# Interface substitutions in an antibody Fv designed against YqfC

Target, sporulation protein YqfC from Natroniella: MGRKEEVKAKITEMFNLPQDVVLNLPRLVLIGNLDLLIENHRGIIYYSPELIKVRIYHGLILIEGSELLIEELDKDTIVINGVLNDFSFKLD

Starting Fv: VH: EVQLLESGGGLVQPGGSLRLSCAASGFTVSKHAMSWVRQAPGKGLEWVSAIYPVGGNTYYADSVKGRFTISRDNSKNTLYLQMNSLRAEDTAVYYCAKPGFFARGFEFWGQGTLVTVSS VL: DIQMTQSPSSLSASVGDRVTITCRASQSVNSRLNWYQQKPGKAPKLLIYAASSLQSGVPSRFSGSGSGTDFTLTISSLQPEDFATYYCQQYVTRRYTFGQGTKVEIK

Modelled complex:
Amino acid sequence: MGRKEEVKAKITEMFNLPQDVVLNLPRLVLIGNLDLLIENHRGIIYYSPELIKVRIYHGLILIEGSELLIEELDKDTIVINGVLNDFSFKLD
Amino acid sequence: EVQLLESGGGLVQPGGSLRLSCAASGFTVSKHAMSWVRQAPGKGLEWVSAIYPVGGNTYYADSVKGRFTISRDNSKNTLYLQMNSLRAEDTAVYYCAKPGFFARGFEFWGQGTLVTVSS
Amino acid sequence: DIQMTQSPSSLSASVGDRVTITCRASQSVNSRLNWYQQKPGKAPKLLIYAASSLQSGVPSRFSGSGSGTDFTLTISSLQPEDFATYYCQQYVTRRYTFGQGTKVEIK
Repeated sequence: MGRKEEVKAKITEMFNLPQDVVLNLPRLVLIGNLDLLIENHRGIIYYSPELIKVRIYHGLILIEGSELLIEELDKDTIVINGVLNDFSFKLD
Repeated sequence: EVQLLESGGGLVQPGGSLRLSCAASGFTVSKHAMSWVRQAPGKGLEWVSAIYPVGGNTYYADSVKGRFTISRDNSKNTLYLQMNSLRAEDTAVYYCAKPGFFARGFEFWGQGTLVTVSS
Repeated sequence: DIQMTQSPSSLSASVGDRVTITCRASQSVNSRLNWYQQKPGKAPKLLIYAASSLQSGVPSRFSGSGSGTDFTLTISSLQPEDFATYYCQQYVTRRYTFGQGTKVEIK
């Protein structure tokens, strides 16, 4: 129904950036420490309930926590649920 | 448009087996968490099972664990529930359900398929 | 598993009444609670997610509140089409549980 486009459009409006620039960068939306949306990913490199590694254009995102699950995975979007303790970038 | 269509319900004897199907359109089943939820006649909703896209993660209610298996066939864009060792208390309408985008509840439901377990 | 208990089990009300349904969890679910409406012979329909967020297309007379263990669904002015059974559901665990339901009958 276009809900992914709704989230993308809202993020783009918040930053007032050209759509091409925004679409080349990862977008992270965190709701508390429980839900994480990542857009513009390049795939999942590693998955466990304690650690998820996501490839992005400029490197990796490391997501650490407990009981982590991937609720949605398509070419543009990853939705992660669980108890998120830490995340960090490991840039190339 | 997201659509879910269950099939495979029917009359079965206790101890028997049945496989339910949920044909999906408007999205790719293998990319999303999916669930089965059931409702015994005149009773409330009971979540039965879920499957997640990565890591082989499946979850079951205690009432069906060891007897039911959730799975999917990516080539047919279809979710399945294999039900073995059926009991009278498994009699219910079975719905497949898909969560909405980003931490939302079960936004999309099929119309349900009736399973009756009786001698 | 987290037990969800709704109150009342049923109620009768007139068109225009304010209706309140409560849901209590046996342990904290933070704000990870959904409300559903189900009419006879139909699949459930999501009304409220994350305790208080109104699902798209749901009339503004519906609202949700609460966090932790105590939650409330409110219908500010009951309409004839609101005759239904209402369910709460926690999603803090992967083993989701529903309340037993609250049947709303219109006098």

The site lies mostly on target strands. Heavy-chain CDR-H1 makes backbone hydrogen bonds with target E71 and L73, while CDR-H2 covers Y47 and L69 to E71. CDR-H3 reaches a largely hydrophobic patch around target V29, I31, L37 and V79. The light chain adds a salt bridge to target D35 and hydrogen bonds to E67 and N81.

Binder residues carry H: or L: for the heavy or light chain, and target residues have no prefix. Numbering is sequential along each chain. All structures and effects on binding are estimates from a structure prediction model, not measurements. Each mutant is built on and compared with the working design, initially the starting Fv.

## H:P53Q/H:F101M

H:P53Q/H:F101M is predicted to be severely damaging. In the working design, H:P53 rests on target I70 and E71, and H:F101 lies against L37, E72 and T77. Replacing both rings with flexible chains may loosen this fit, but the mutant cannot be placed reliably, so its contacts are unknown.

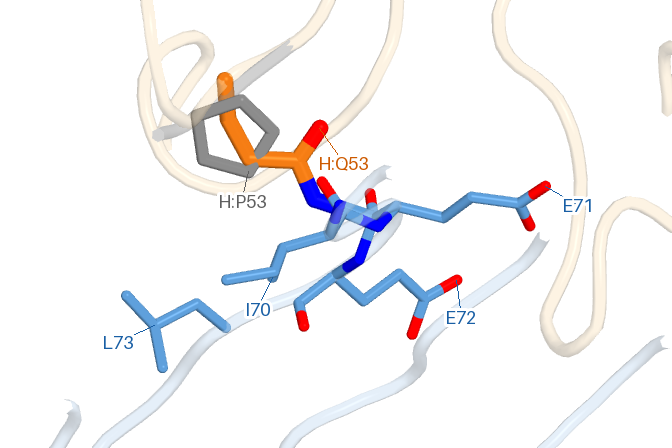
H:P53Q beside target I70, E71, E72 and L73, with the old side chain gray, the new one orange and target residues blue. These views use one predicted model apiece and draw its polar contacts as dashes; the description keeps to bonds found in a majority of the models.

## H:Y52R/H:A103N

With H:Y52R/H:A103N, predicted binding is much weaker. The H:Y52 ring originally covers target L69 and E71, whereas H:A103 only grazes D35 and E71. No dependable complex emerges. Arginine could in principle pair with E71, but it may be a poor replacement for an aromatic face against leucine.

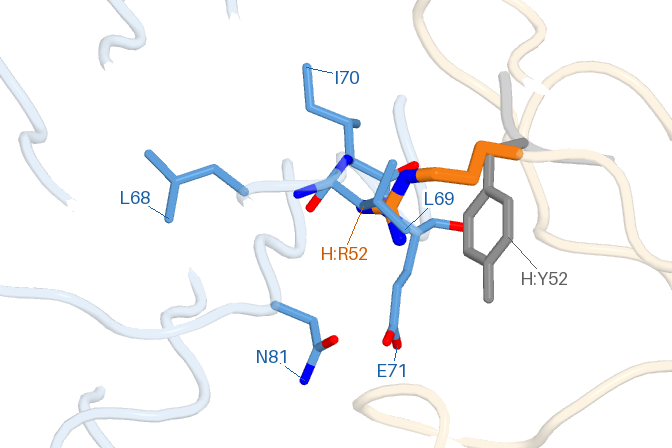
H:Y52R, overlaid on the working design's pose, near target L69, I70, E71 and N81.

## H:V54G/H:Y59H

H:V54G/H:Y59H sharply reduces predicted binding and leaves the binding mode unresolved. Glycine removes the side chain that meets target Y47 and I70, and histidine offers L69 a smaller, more polar ring. Lost hydrophobic contact at either position could be responsible.

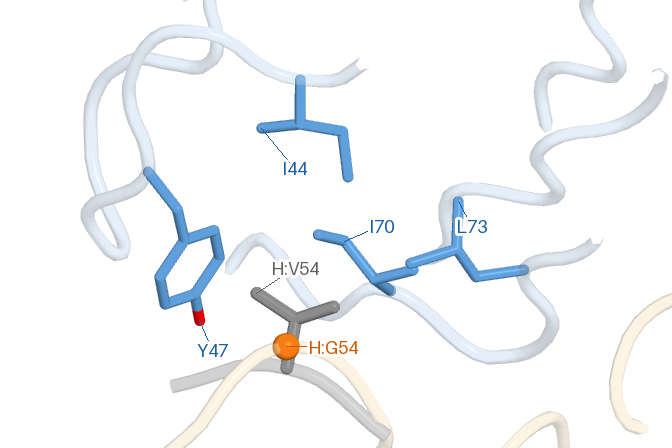
H:V54G with target I44, Y47, I70 and L73.

## H:F101I/H:R104I

Predicted binding of H:F101I/H:R104I is far weaker. Isoleucine replaces the ring lying against target L37, E72 and T77, while H:R104 has no consistent target contact to lose. Two β-branched residues might distort CDR-H3, although there is no trustworthy model of the complex to show it.

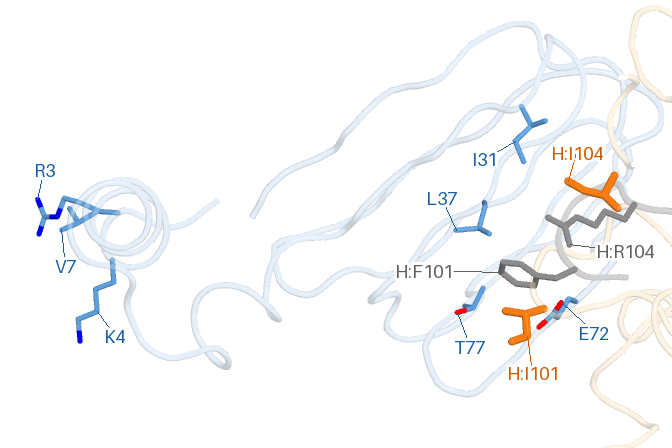
H:F101I/H:R104I with target residues including I31, L37, E72 and T77.

## H:P53W/H:Y59L

The H:P53W/H:Y59L pair is predicted to be highly damaging, and the Fv has no well-defined position on the target. Tryptophan may be too bulky for the space that proline occupies against target I70 and E71. Leucine also gives up the flat ring that meets L69.

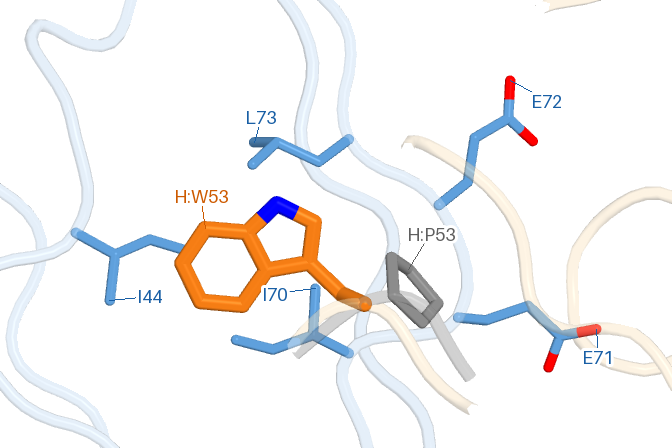
H:P53W near target I44 and the stretch from I70 to L73.

## H:F102L/L:R94F

For H:F102L/L:R94F, predicted binding is greatly reduced. H:F102 normally sits among target V29, I31, D35, L36, L37 and V79, and L:R94 hydrogen-bonds to N81 and the E67 backbone. The mutant's orientation is uncertain, but leucine probably fills the patch less fully, and a phenylalanine side chain cannot donate those hydrogen bonds.

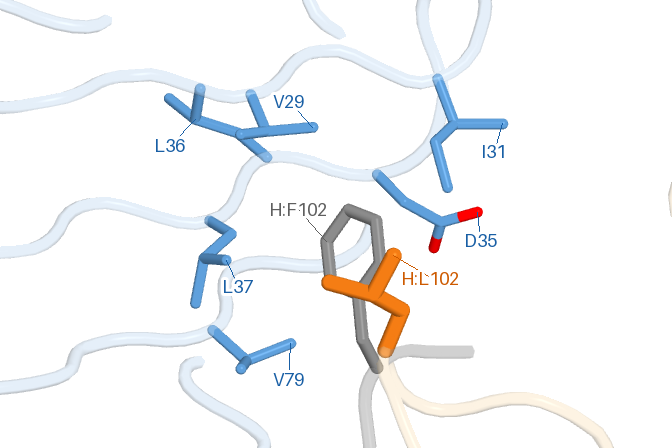
H:F102L among target V29, I31, D35, L36, L37 and V79.

## H:F102Y/H:R104Y

H:F102Y/H:R104Y has weaker predicted binding. H:Y102 retains target I31 and L37 but loses V29, D35, L36 and V79, and neighboring H:F101 loses E72 and T77. Position H:104 still makes no lasting contact. The added hydroxyl at H:102 may keep the ring from settling into the nonpolar patch, though an indirect effect of H:Y104 is possible.

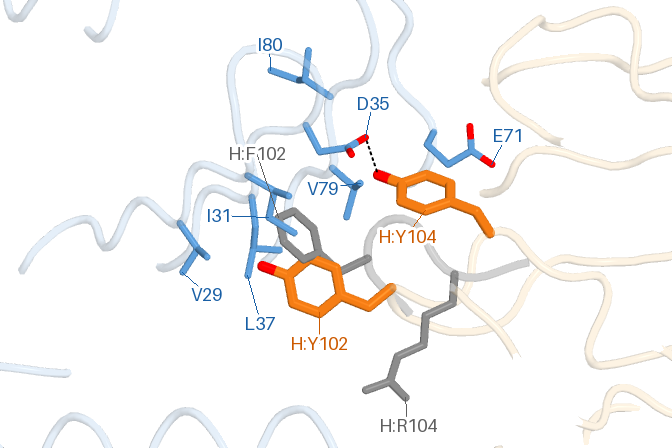
H:F102Y/H:R104Y with target V29, I31, D35, L37 and V79.

## H:G55F/H:Y59E

Predicted binding is much reduced by H:G55F/H:Y59E, which yields no credible bound arrangement. H:G55 lies at the edge of contact with target Y47, and the loop may need its small size or backbone freedom. Glutamate at H:59 would put a charge against L69, on an already acidic target surface.

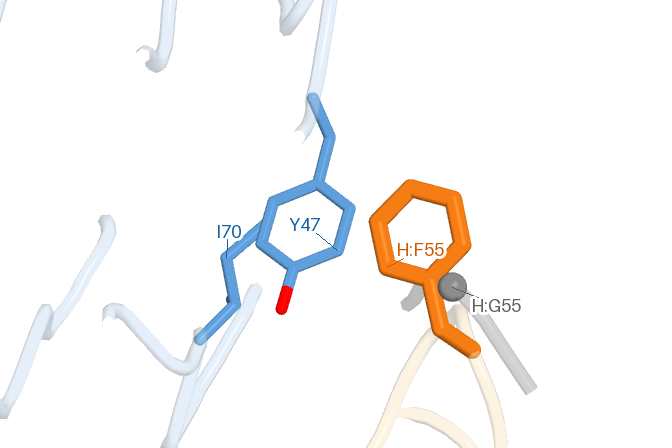
H:G55F next to target Y47 and I70.

## H:K31S/H:A103L

H:K31S/H:A103L is predicted to be advantageous and becomes the working design. H:S31 keeps the backbone pairing with target L73, and trades lysine's packing on that residue for another hydrogen bond to its backbone and contact with D74. H:L103 reaches I31 and D35, where alanine hardly met the target. Together these gains appear to outweigh the loss of H:F101 contacts with E72 and T77.

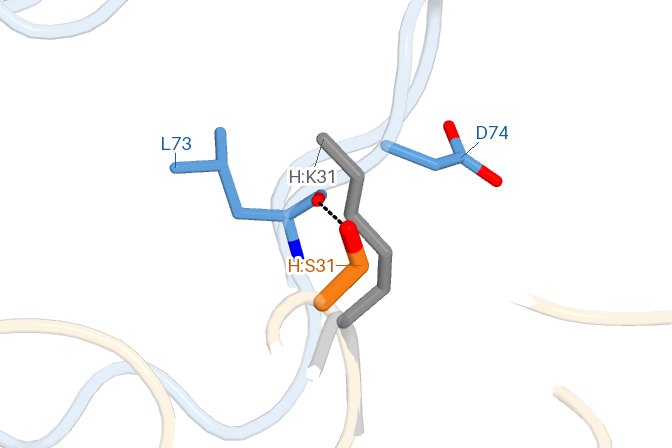
H:K31S beside target L73 and D74.

## H:A33V/L:T93S

With H:A33V/L:T93S, predicted binding is essentially unchanged, and the pair is not retained. Valine preserves alanine's backbone hydrogen bond and packing with target E71. Neither residue at L:93 engages the target steadily. Nearby L:R94 loses its bond to the N81 backbone, with no evident net cost.

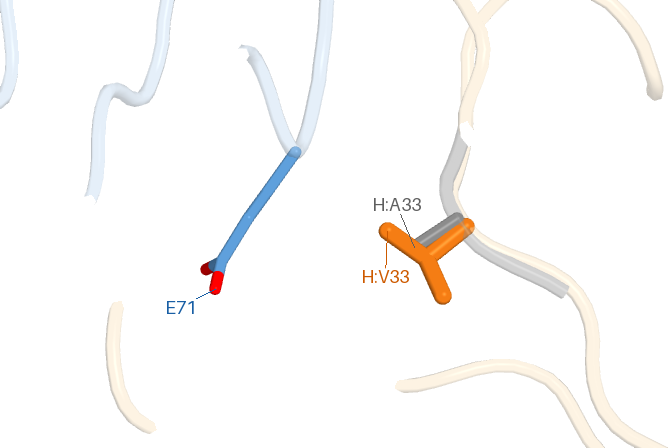
H:A33V against target E71.

## H:A33V/H:F101T

H:A33V/H:F101T is predicted to be tolerated, without a gain that would change the working design. H:V33 holds the backbone bond to target E71, though not the packing, and H:T101 gives up contact with L37. The H:F101 ring therefore seems dispensable here, perhaps because L37 is its only remaining partner.

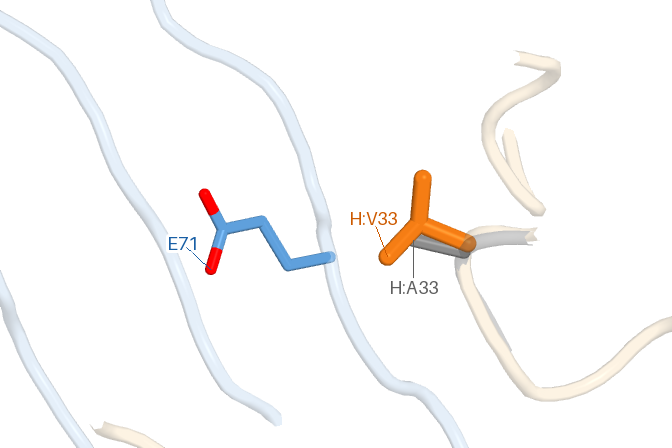
H:A33V and neighboring target E71.

## H:Y52L/H:P53G

H:Y52L/H:P53G makes predicted binding far weaker. The original residues together cover target L69 through E72, and the mutant has no reliably modeled placement. Removing an aromatic surface while exchanging rigid proline for flexible glycine plausibly costs CDR-H2 both contact and shape.

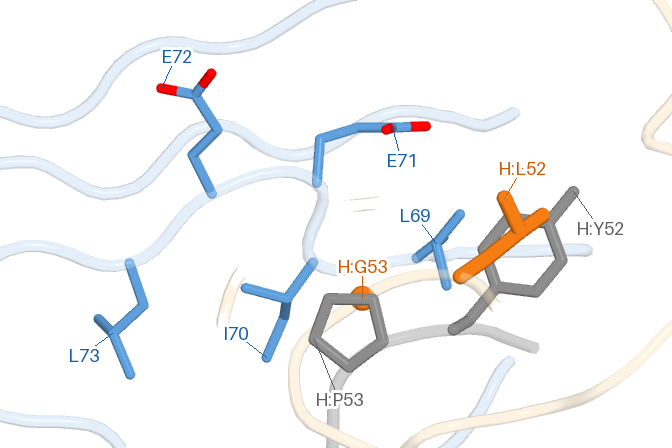
H:Y52L/H:P53G along target L69 to L73.

## H:S31T/L:R32V

In the H:S31T/L:R32V mutant, predicted binding is reduced. Threonine maintains backbone pairing with target L73 and leans against it, but lacks serine's additional hydrogen bond and D74 contact. L:V32 abandons the salt bridge to D35. Either polar loss could explain the decline.

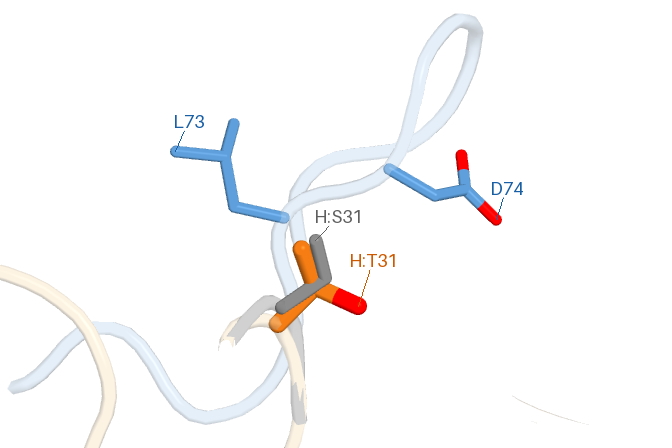
H:S31T with target L73 and D74.

## H:S31K/H:L103G

H:S31K/H:L103G is predicted to be strongly damaging. The restored lysine lies against target L73 without the extra hydrogen bond, and H:G103 loses I31 and D35, merely brushing E71. This undoes the contacts gained with serine and leucine, and glycine may also make CDR-H3 more mobile.

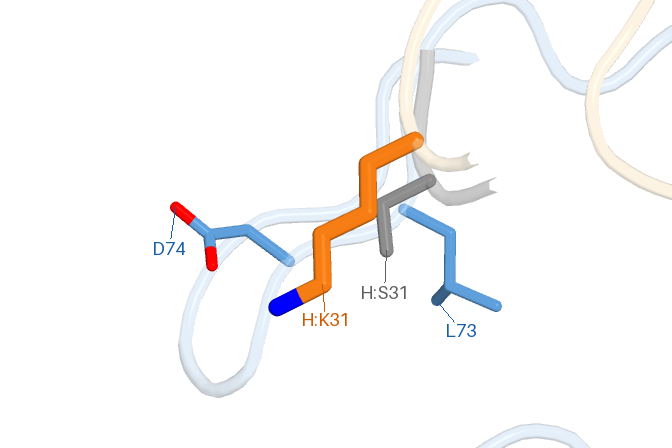
H:S31K near target L73 and D74.

## H:P99K/H:F101T

Predicted binding is stronger with H:P99K/H:F101T, and both substitutions are carried forward. Lysine forms a salt bridge to target E71 from a position that had no stable contact. H:T101 exchanges packing on L37 for a hydrogen bond to E72, and H:F102 gains contact with V29.

A cation and a hydroxyl suit these adjacent glutamates. Threonine makes no such bond in H:A33V/H:F101T, so replacing the proline may help position it.

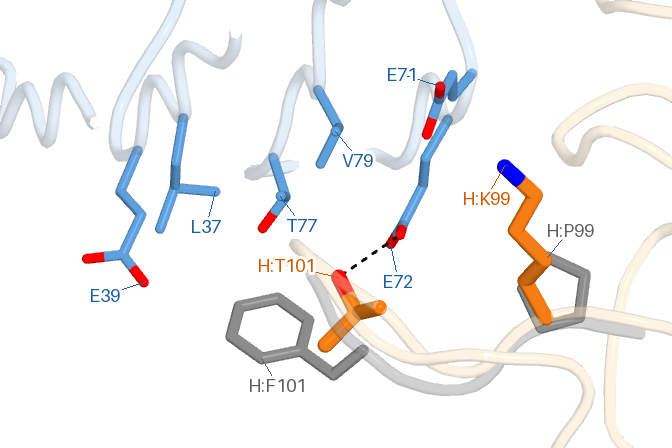
H:P99K/H:F101T with target L37, E39, E71, E72, T77 and V79.

## H:A33V/H:Y59F

H:A33V/H:Y59F improves predicted binding and enters the working design. H:V33 keeps the backbone bond and packing with target E71, and H:F59 meets L69 as tyrosine did, so the contacts do not explain the gain. H:A33V appears in two neutral mutants, which hints at a benefit from removing the hydroxyl, but H:Y59F is not tested alone.

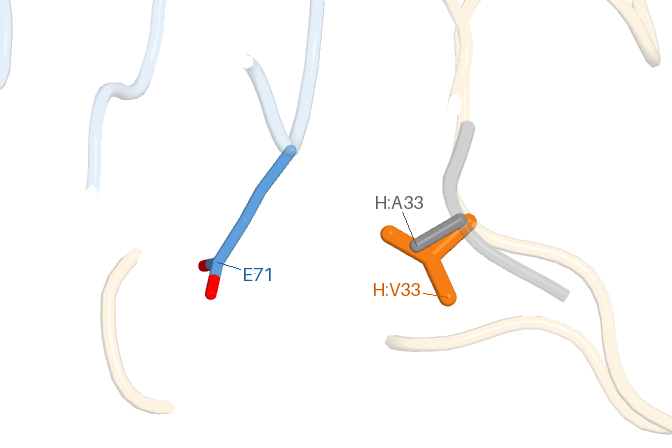
H:A33V beside target E71.

## H:K31S/H:A33V/H:Y59F/H:P99K/H:F101T/H:A103L

The best design combines these six substitutions with the original light chain. Its predicted binding is much stronger than that of the starting Fv, and its interface is modeled with confidence.

Final Fv: VH: EVQLLESGGGLVQPGGSLRLSCAASGFTVSSHVMSWVRQAPGKGLEWVSAIYPVGGNTFYADSVKGRFTISRDNSKNTLYLQMNSLRAEDTAVYYCAKKGTFLRGFEFWGQGTLVTVSS VL: DIQMTQSPSSLSASVGDRVTITCRASQSVNSRLNWYQQKPGKAPKLLIYAASSLQSGVPSRFSGSGSGTDFTLTISSLQPEDFATYYCQQYVTRRYTFGQGTKVEIK

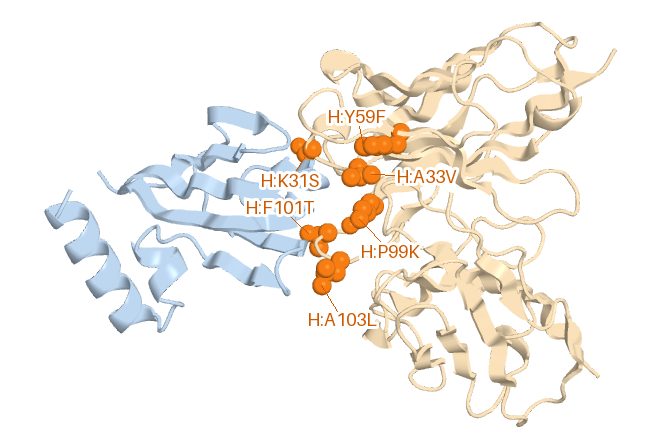
The final complex, with the target pale blue, the binder pale orange and side chains that differ from the start as orange spheres.

## What the target wants from a binder

The predictions favor backbone pairing from H:31 and H:33 to target L73 and E71, supported by nonpolar packing. H:Y52, H:P53, H:V54 and phenylalanine or tyrosine at H:59 cover the surface around target L69 and I70. H:F102 fills the patch around V29, I31, L37 and V79, with leucine beside it at H:103.

Around this core, the favored side chains match the target's polar groups. H:K99 and L:R32 supply positive charges for E71 and D35, and the small hydroxyl residues H:S31 and H:T101 bond to the L73 backbone and E72. H:N57 bonds to Y47, and L:R94 to E67 and N81.

The predictions argue against replacing H:Y52 through H:G55 or H:F102, placing histidine, leucine or glutamate at H:59, putting glycine at H:103, or removing either light-chain interface arginine. Because every mutant carries two substitutions, these preferences for individual positions remain inferences.